The surface this nanobody covers on bacterial 7,8-dihydroneopterin aldolase is mostly one face of a helix and the loop that follows it. It mixes acidic and polar side chains with small residues that leave the backbone accessible.

Target sequence: MRARRGADGGPGYRGAVTVTVELYGLEVAGAHGVEEEERRRPQPFLYDLWLEVPDAATSDRLEATVDYRDVVSCVQEVSAGRQFQLLEAMAAAVADALVDGFELEAARVRVRKPSVRLEASVEWTAATVERRRP

Starting nanobody: EVQLQASGGGFVQPGGSLRLSCAASGAPLHIPLLGWFRQAPGKEREFVSAILSKFVNEHYYADSVKGRFTISRDNSKNTVYLQMNSLRAEDTATYYCAWLEGIGDINEAEYWGQGTQVTVSS

A model of the two together, with the target as the first chain:
Amino acid sequence: MRARRGADGGPGYRGAVTVTVELYGLEVAGAHGVEEEERRRPQPFLYDLWLEVPDAATSDRLEATVDYRDVVSCVQEVSAGRQFQLLEAMAAAVADALVDGFELEAARVRVRKPSVRLEASVEWTAATVERRRP
Amino acid sequence: EVQLQASGGGFVQPGGSLRLSCAASGAPLHIPLLGWFRQAPGKEREFVSAILSKFVNEHYYADSVKGRFTISRDNSKNTVYLQMNSLRAEDTATYYCAWLEGIGDINEAEYWGQGTQVTVSS
């Protein structure tokens, strides 16, 4: 597909550096779920984050990149501020908050629910949402 | 060290207004909500209002104060305010601020500050 190669090496294209900062397995307890019983007590959720940052992040300067501690705090605030029913809504809210709160080109967020109960053995279910800066 | 200092209480007539301040020195790791609670003599402490502290702009109110109280924050001063308008006798209480883990579990507030007395005299 030309569109995928066009970004990196098509005719007339000059290369651009895209930097993605990643954070995997951020555990945040939250009172979320479709069933009312699930929302009575916090349960663990895992967040995986892909944060597309401005090119200035290649300058090896702390102030030119995103601070993981602030990212963690932001995710914790989104989780603490609402009782979500759906993983999709959780992932979207976190992605929006990250794009709005940090100077990111995009944020991709996966929320994993390891405590899911299904008739079959399932390690976790998840939803992934990506938001781009307008 | 995490500490909270509530101030701004006083005596006011019914229908009057007061603004409370909660100055935070430090913040507990992983406890993102700062909230106001109140306790009248002989009653249990009850939730009044809460705000997320840094990144998300969300506000929460008990039904009894909606439309009359407004919570706000000044991140540059690490201070949260409670503007109390249209005060009633039943708002008389000691007001406390505390850190909360989440809006779904209001009873798990931590790091309580000293209270400030609000008295609404008829």

All structures and binding effects here are computed rather than measured. Numbering runs sequentially along each chain, without an antibody scheme. Each variant is built on and compared with the incumbent, the best design so far.

## Variant 1: positions 52, 55 and 103

The binder takes Leu52 to Val, Phe55 to Leu and Ile103 to Leu. Leu52 rests against target Glu77. Phe55 covers target Asp70, Ser73, Cys74, Glu77 and Phe102, while Ile103 touches target Gly81 and hydrogen-bonds, backbone to backbone, with target Ala80.

Predicted binding drops sharply, and no reliable pose emerges. Losing the broad aromatic ring is a plausible cause, but the substitutions cannot be separated.

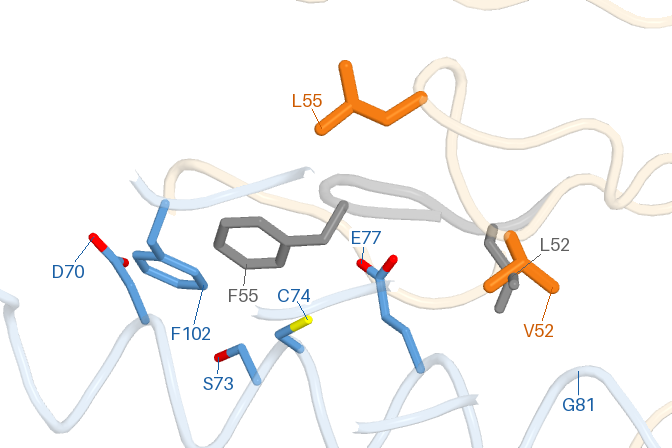
Phe55 to Leu and Leu52 to Val, overlaid on the incumbent's pose near target Glu77 and Phe102, with old side chains gray, new ones orange and target residues blue. The close-ups each come from a single predicted structure, whose polar contacts are dashed; the discussion ignores those that don't recur across predictions.

## Variant 2: positions 30, 55 and 101

Next come His30 to Tyr, Phe55 to Asn and Glu101 to Ser. Binder His30 hydrogen-bonds to target Gln76, Phe55 lies across the helix, and binder Glu101 grazes target Ala80.

With these substitutions, affinity is expected to fall steeply. The binder cannot be placed with confidence, so no single change can be blamed.

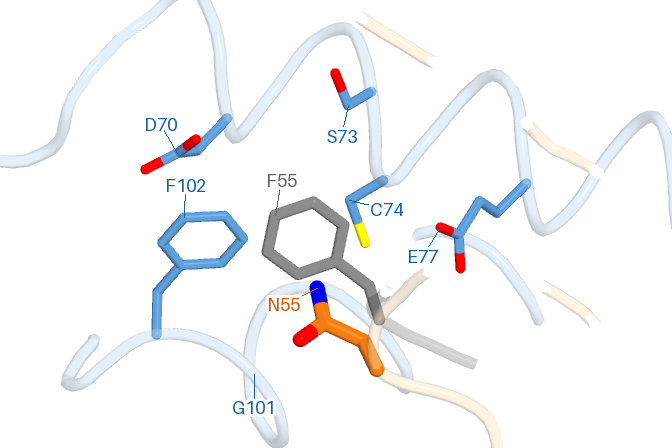
Phe55 to Asn, overlaid on the incumbent's pose near target Cys74, Glu77 and Phe102.

## Variant 3: position 104

Gly104 to Asp adds a side chain in the binder's CDR3 loop, where glycine only brushes target Gln83.

The predicted verdict is a roughly equivalent binder, and the substitution is not kept. Asp104 sits against target Gln83 and hydrogen-bonds to it. Binder Leu33 gains contact with target Ala80 while binder Ile103 loses target Gly81, so the changes may cancel.

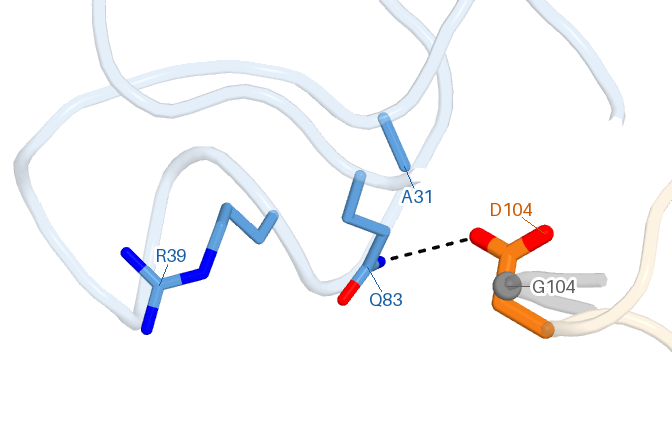
Gly104 to Asp, with target Ala31, Arg39 and Gln83.

## Variant 4: positions 53 and 103

This variant pairs Ser53 to Tyr with Ile103 to Leu. The serine hydrogen-bonds to target Glu77, and the isoleucine meets target Ala80 and Gly81.

The pair is computed to be about neutral for binding and is set aside. Tyr53 only skims target Glu77, and Leu103 makes no lasting contact, suggesting that the original interactions are dispensable.

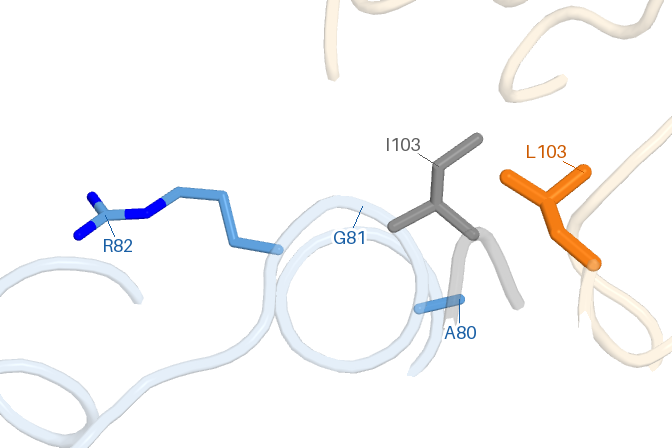
Ile103 to Leu, with target Ala80, Gly81 and Arg82.

## Variant 5: position 55

Phe55 to Asn now comes alone, replacing the CDR2 ring that spans the target's helix and Phe102.

Modelled binding plunges, leaving no trustworthy pose. A small polar amide probably cannot replace the ring's broad hydrophobic contact, and this substitution could by itself account for variant 2.

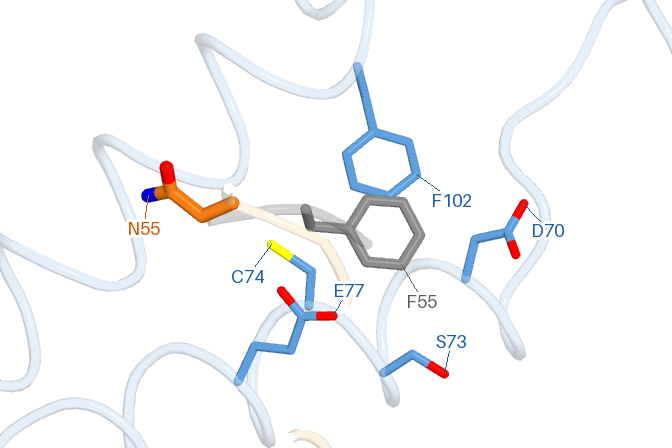
Phe55 to Asn, overlaid on the incumbent's pose near target Asp70, Cys74 and Phe102.

## Variant 6: positions 32 and 56

The substitutions are Pro32 to Ser in CDR1 and Val56 to Gly in CDR2. The proline leans on target Glu77 and Ala80. The valine touches target Glu77 and Val78 and makes a backbone hydrogen bond to that glutamate.

Should the binder carry both, its predicted affinity falls a long way. No dependable pose results. Both changes remove nonpolar surface and may loosen their loops.

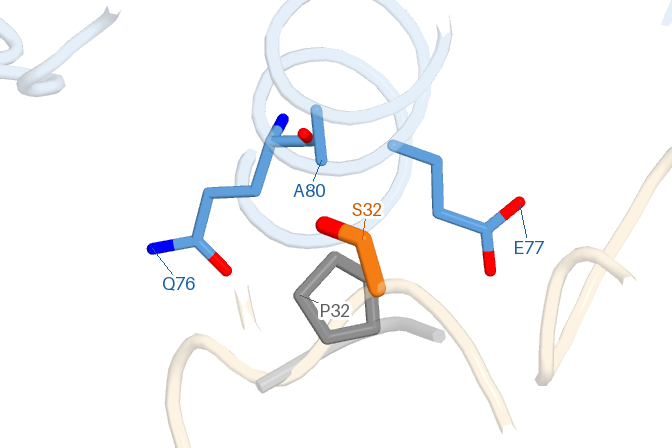
Pro32 to Ser, overlaid on the incumbent's pose near target Gln76, Glu77 and Ala80.

## Variant 7: position 56

Val56 to Pro changes just the valine, whose backbone bonds to target Glu77.

The computed verdict is a badly impaired binder with no settled placement. Proline lacks a backbone amide hydrogen and restricts the chain's shape, so it may break that bond or distort CDR2.

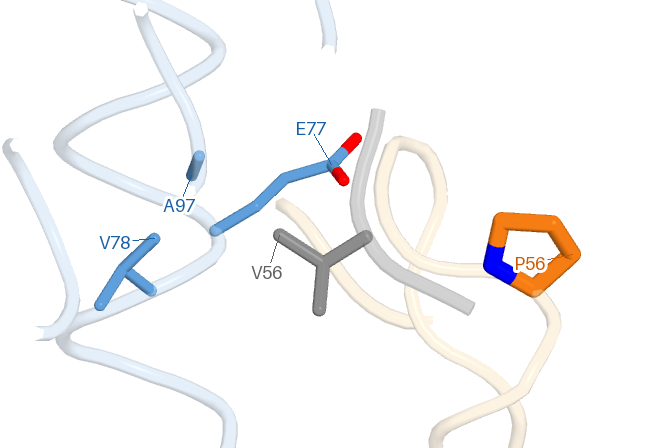
Val56 to Pro, overlaid on the incumbent's pose near target Glu77, Val78 and Ala97.

## Variant 8: positions 53, 55 and 104

Ser53 to Lys, Phe55 to Pro and Gly104 to Arg arrive together. The serine and phenylalanine both hydrogen-bond to target Glu77, and the glycine lies at the edge of target Gln83.

The set is a large predicted loss for binding. The pose is too uncertain to interpret, though losing the ring and constraining CDR2 could both contribute.

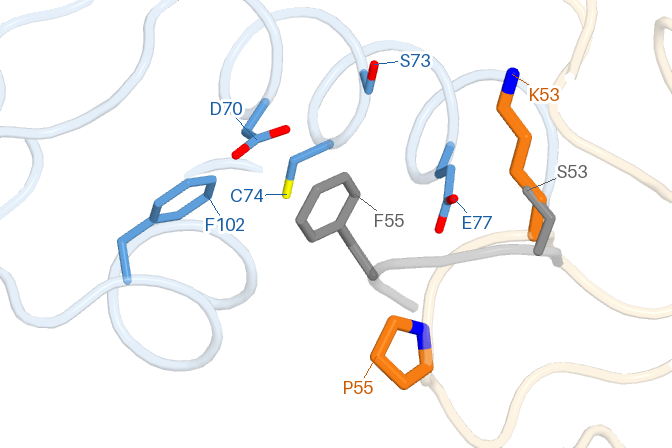
Phe55 to Pro and Ser53 to Lys, overlaid on the incumbent's pose near target Glu77 and Phe102.

## Variant 9: positions 33, 52 and 55

Here the binder takes Leu33 to Met, Leu52 to Met and Phe55 to Leu. Leu33 just reaches target Ala80, while the other two press against target Glu77.

Predicted binding drops heavily, with no convincing pose. All the replacements are hydrophobic, which suggests that shape matters as well as greasiness.

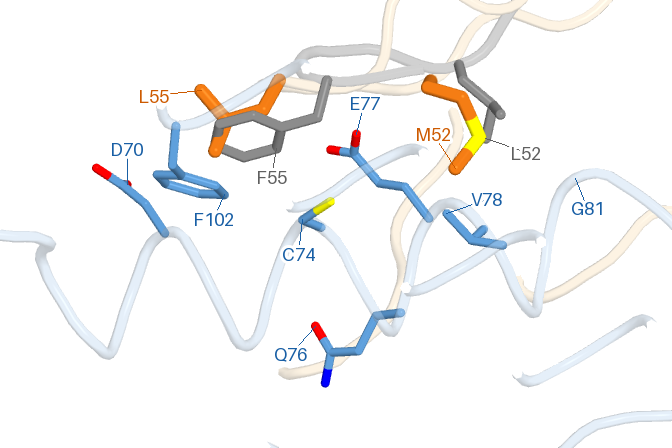
Phe55 to Leu and Leu52 to Met, with target Cys74, Glu77 and Phe102.

## Variant 10: position 52

Leu52 to Phe enlarges a binder side chain that rests on target Glu77.

With this ring in place, affinity is expected to fall sharply. No reliable contacts can be read, but the extra bulk may keep CDR2 from settling against the helix.

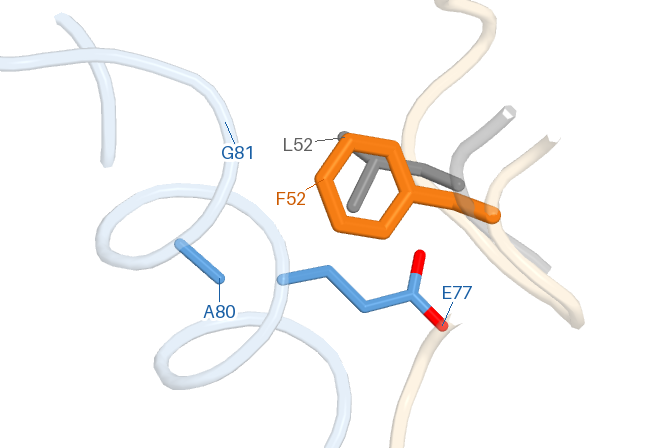
Leu52 to Phe, with target Glu77, Ala80 and Gly81.

## Variant 11: positions 53, 55 and 103

The substitutions are Ser53 to Asn, Phe55 to Val and Ile103 to Met. The old residues respectively bond to target Glu77, cover the helix and bond to target Ala80.

The prediction is a much weaker binder that cannot be confidently positioned. Given variant 5, the missing ring is the likeliest suspect, although it is not isolated here.

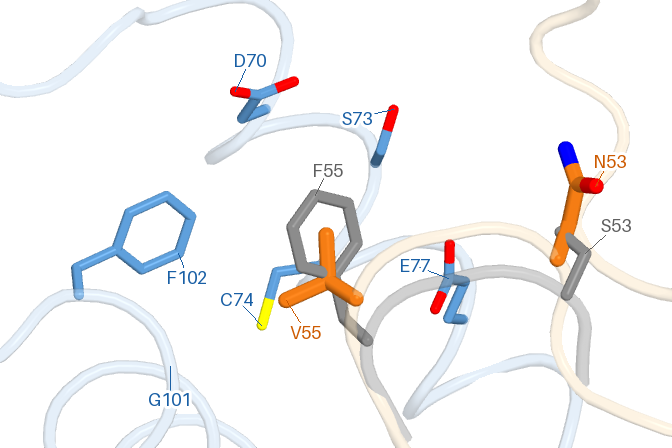
Phe55 to Val and Ser53 to Asn, with target Cys74, Glu77 and Phe102.

## Variant 12: positions 52 and 53

The starting design, still the incumbent, receives Leu52 to Gly and Ser53 to Asn. Both old residues meet target Glu77, the leucine by packing and the serine by a hydrogen bond.

The pair is a predicted gain for binding, and this variant becomes the incumbent. The new residues hardly touch target Glu77, and binder His30 loses its bond to target Gln76. However, binder Leu33 settles onto target Ala80 and Gly81, and binder Glu58 forms a salt bridge with target Arg82. Less bulk at position 52 may let the binder reseat itself, though either substitution could contribute.

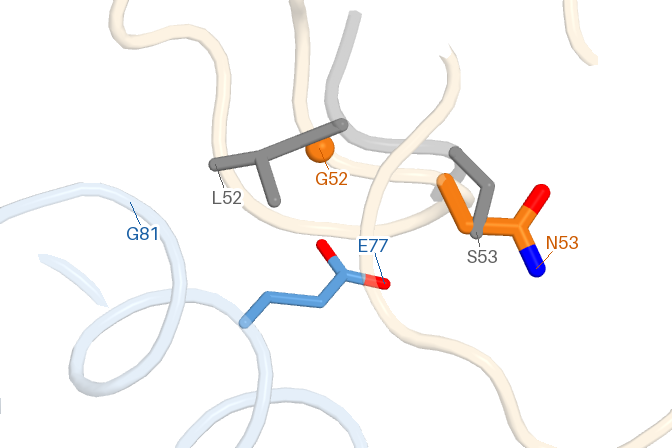
Leu52 to Gly and Ser53 to Asn, with target Glu77 and Gly81.

## Variant 13: positions 33, 52 and 101

The new incumbent takes Leu33 to Ala, Gly52 to Arg and Glu101 to Gly. The leucine covers target Ala80 and Gly81, while the glycine and glutamate only graze target Glu77 and Ala80, respectively.

Computed binding drops steeply, and no clear pose remains. Crowding at position 52, lost packing at 33 or a looser CDR3 could each be responsible.

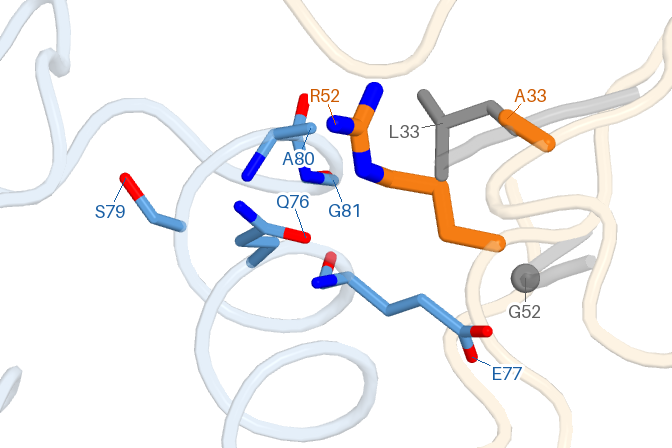
Leu33 to Ala and Gly52 to Arg, overlaid on the incumbent's pose near target Glu77, Ala80 and Gly81.

## Variant 14: positions 55, 102 and 103

This variant combines Phe55 to Tyr, Gly102 to Ser and Ile103 to Leu. Phe55 still spans the helix, binder Gly102 brushes target Ala80, and Ile103 contacts target Ala80, Gly81 and Arg82.

Should the binder carry all three, its modelled affinity falls far below the incumbent's. Placement is again uncertain. Tyrosine's hydroxyl may fit poorly, or CDR3 may need glycine's flexibility.

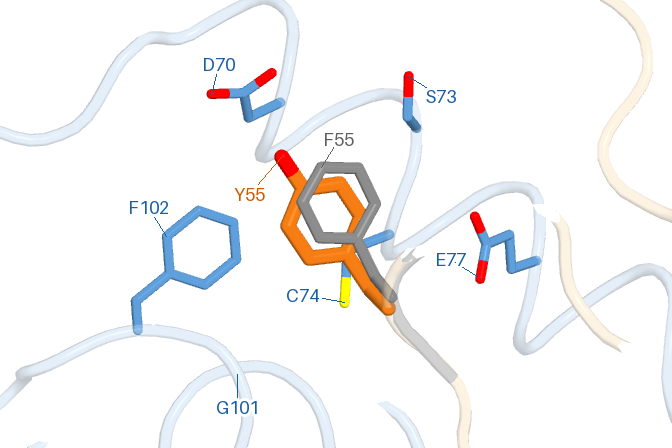
Phe55 to Tyr, with target Asp70, Cys74 and Phe102.

## Variant 15: position 29

Leu29 to Arg changes a CDR1 residue that has no consistent contact with the target.

The predicted verdict is an improved binder, which becomes the incumbent. Arg29 makes no lasting contact either, but neighboring His30 now rests on target Ser73 and Glu77 and hydrogen-bonds to the latter. The effect seems indirect, perhaps a shift in CDR1 or a longer-range attraction to the acidic helix.

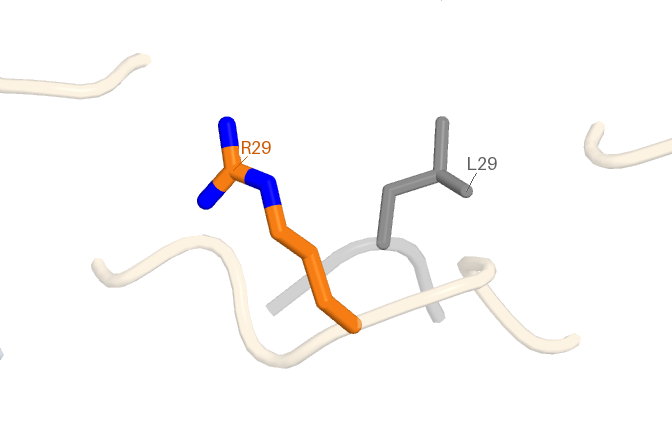
Leu29 to Arg, with no target residue near enough to be drawn.

## Variant 16: positions 54, 103 and 104

The substitutions are Lys54 to Arg, Ile103 to Ala and Gly104 to Ala. The lysine makes a backbone hydrogen bond to target Glu77, the isoleucine meets target Ala80 and Gly81, and the glycine skims target Gln83.

Together they are a predicted gain for binding and are kept. Arg54 hydrogen-bonds to the backbone of target Gly101. Ala103 retains the backbone bond to target Ala80 and touches target Arg82, while Ala104 rests on target Gln83.

Elsewhere, binder Arg29 now bonds to target Ser73. Binder His30 regains target Gln76 and trades its earlier contacts with target Glu77 for a backbone hydrogen bond, while binder Leu33 leaves target Ala80. The gain may reflect a better fit across all three loops, and no single substitution can claim it.

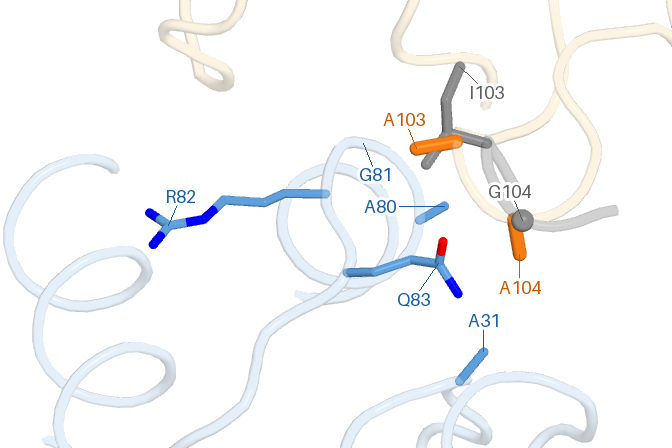
Ile103 to Ala and Gly104 to Ala, with target Ala80, Arg82 and Gln83.

## What this target wants

Variant 16 is the best design overall. It is predicted to bind far better than the starting nanobody, with moderate confidence in the modelled interface.

Final nanobody: EVQLQASGGGFVQPGGSLRLSCAASGAPRHIPLLGWFRQAPGKEREFVSAIGNRFVNEHYYADSVKGRFTISRDNSKNTVYLQMNSLRAEDTATYYCAWLEGAADINEAEYWGQGTQVTVSS

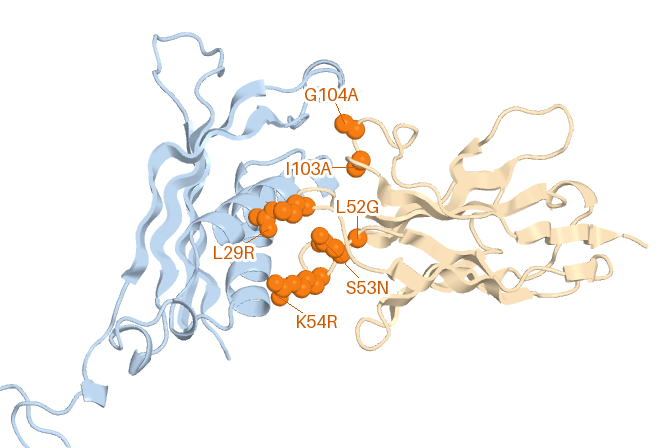
The final complex, with the target pale blue, the binder pale orange and side chains that differ from the start as orange spheres.

The predictions favor phenylalanine at binder position 55, where it ends up against target Cys74, Ala97 and Phe102. Every variant replacing it fares much worse, although only asparagine is tested alone. They also favor keeping nonpolar Pro32, Leu33 and Val56, which gather around target Gly81.

Around that core, the favored binder offers polar partners: Arg29, His30 and Asn53 for target Ser73, Gln76 and Glu77, Arg54 and Tyr60 for exposed target backbone, and Glu58 for the charge on target Arg82. Small residues appear to suit binder positions 52, 103 and 104, though that evidence comes from combined substitutions.

The predictions argue against giving up the phenylalanine at binder position 55, putting proline at 56 or adding bulk at 52.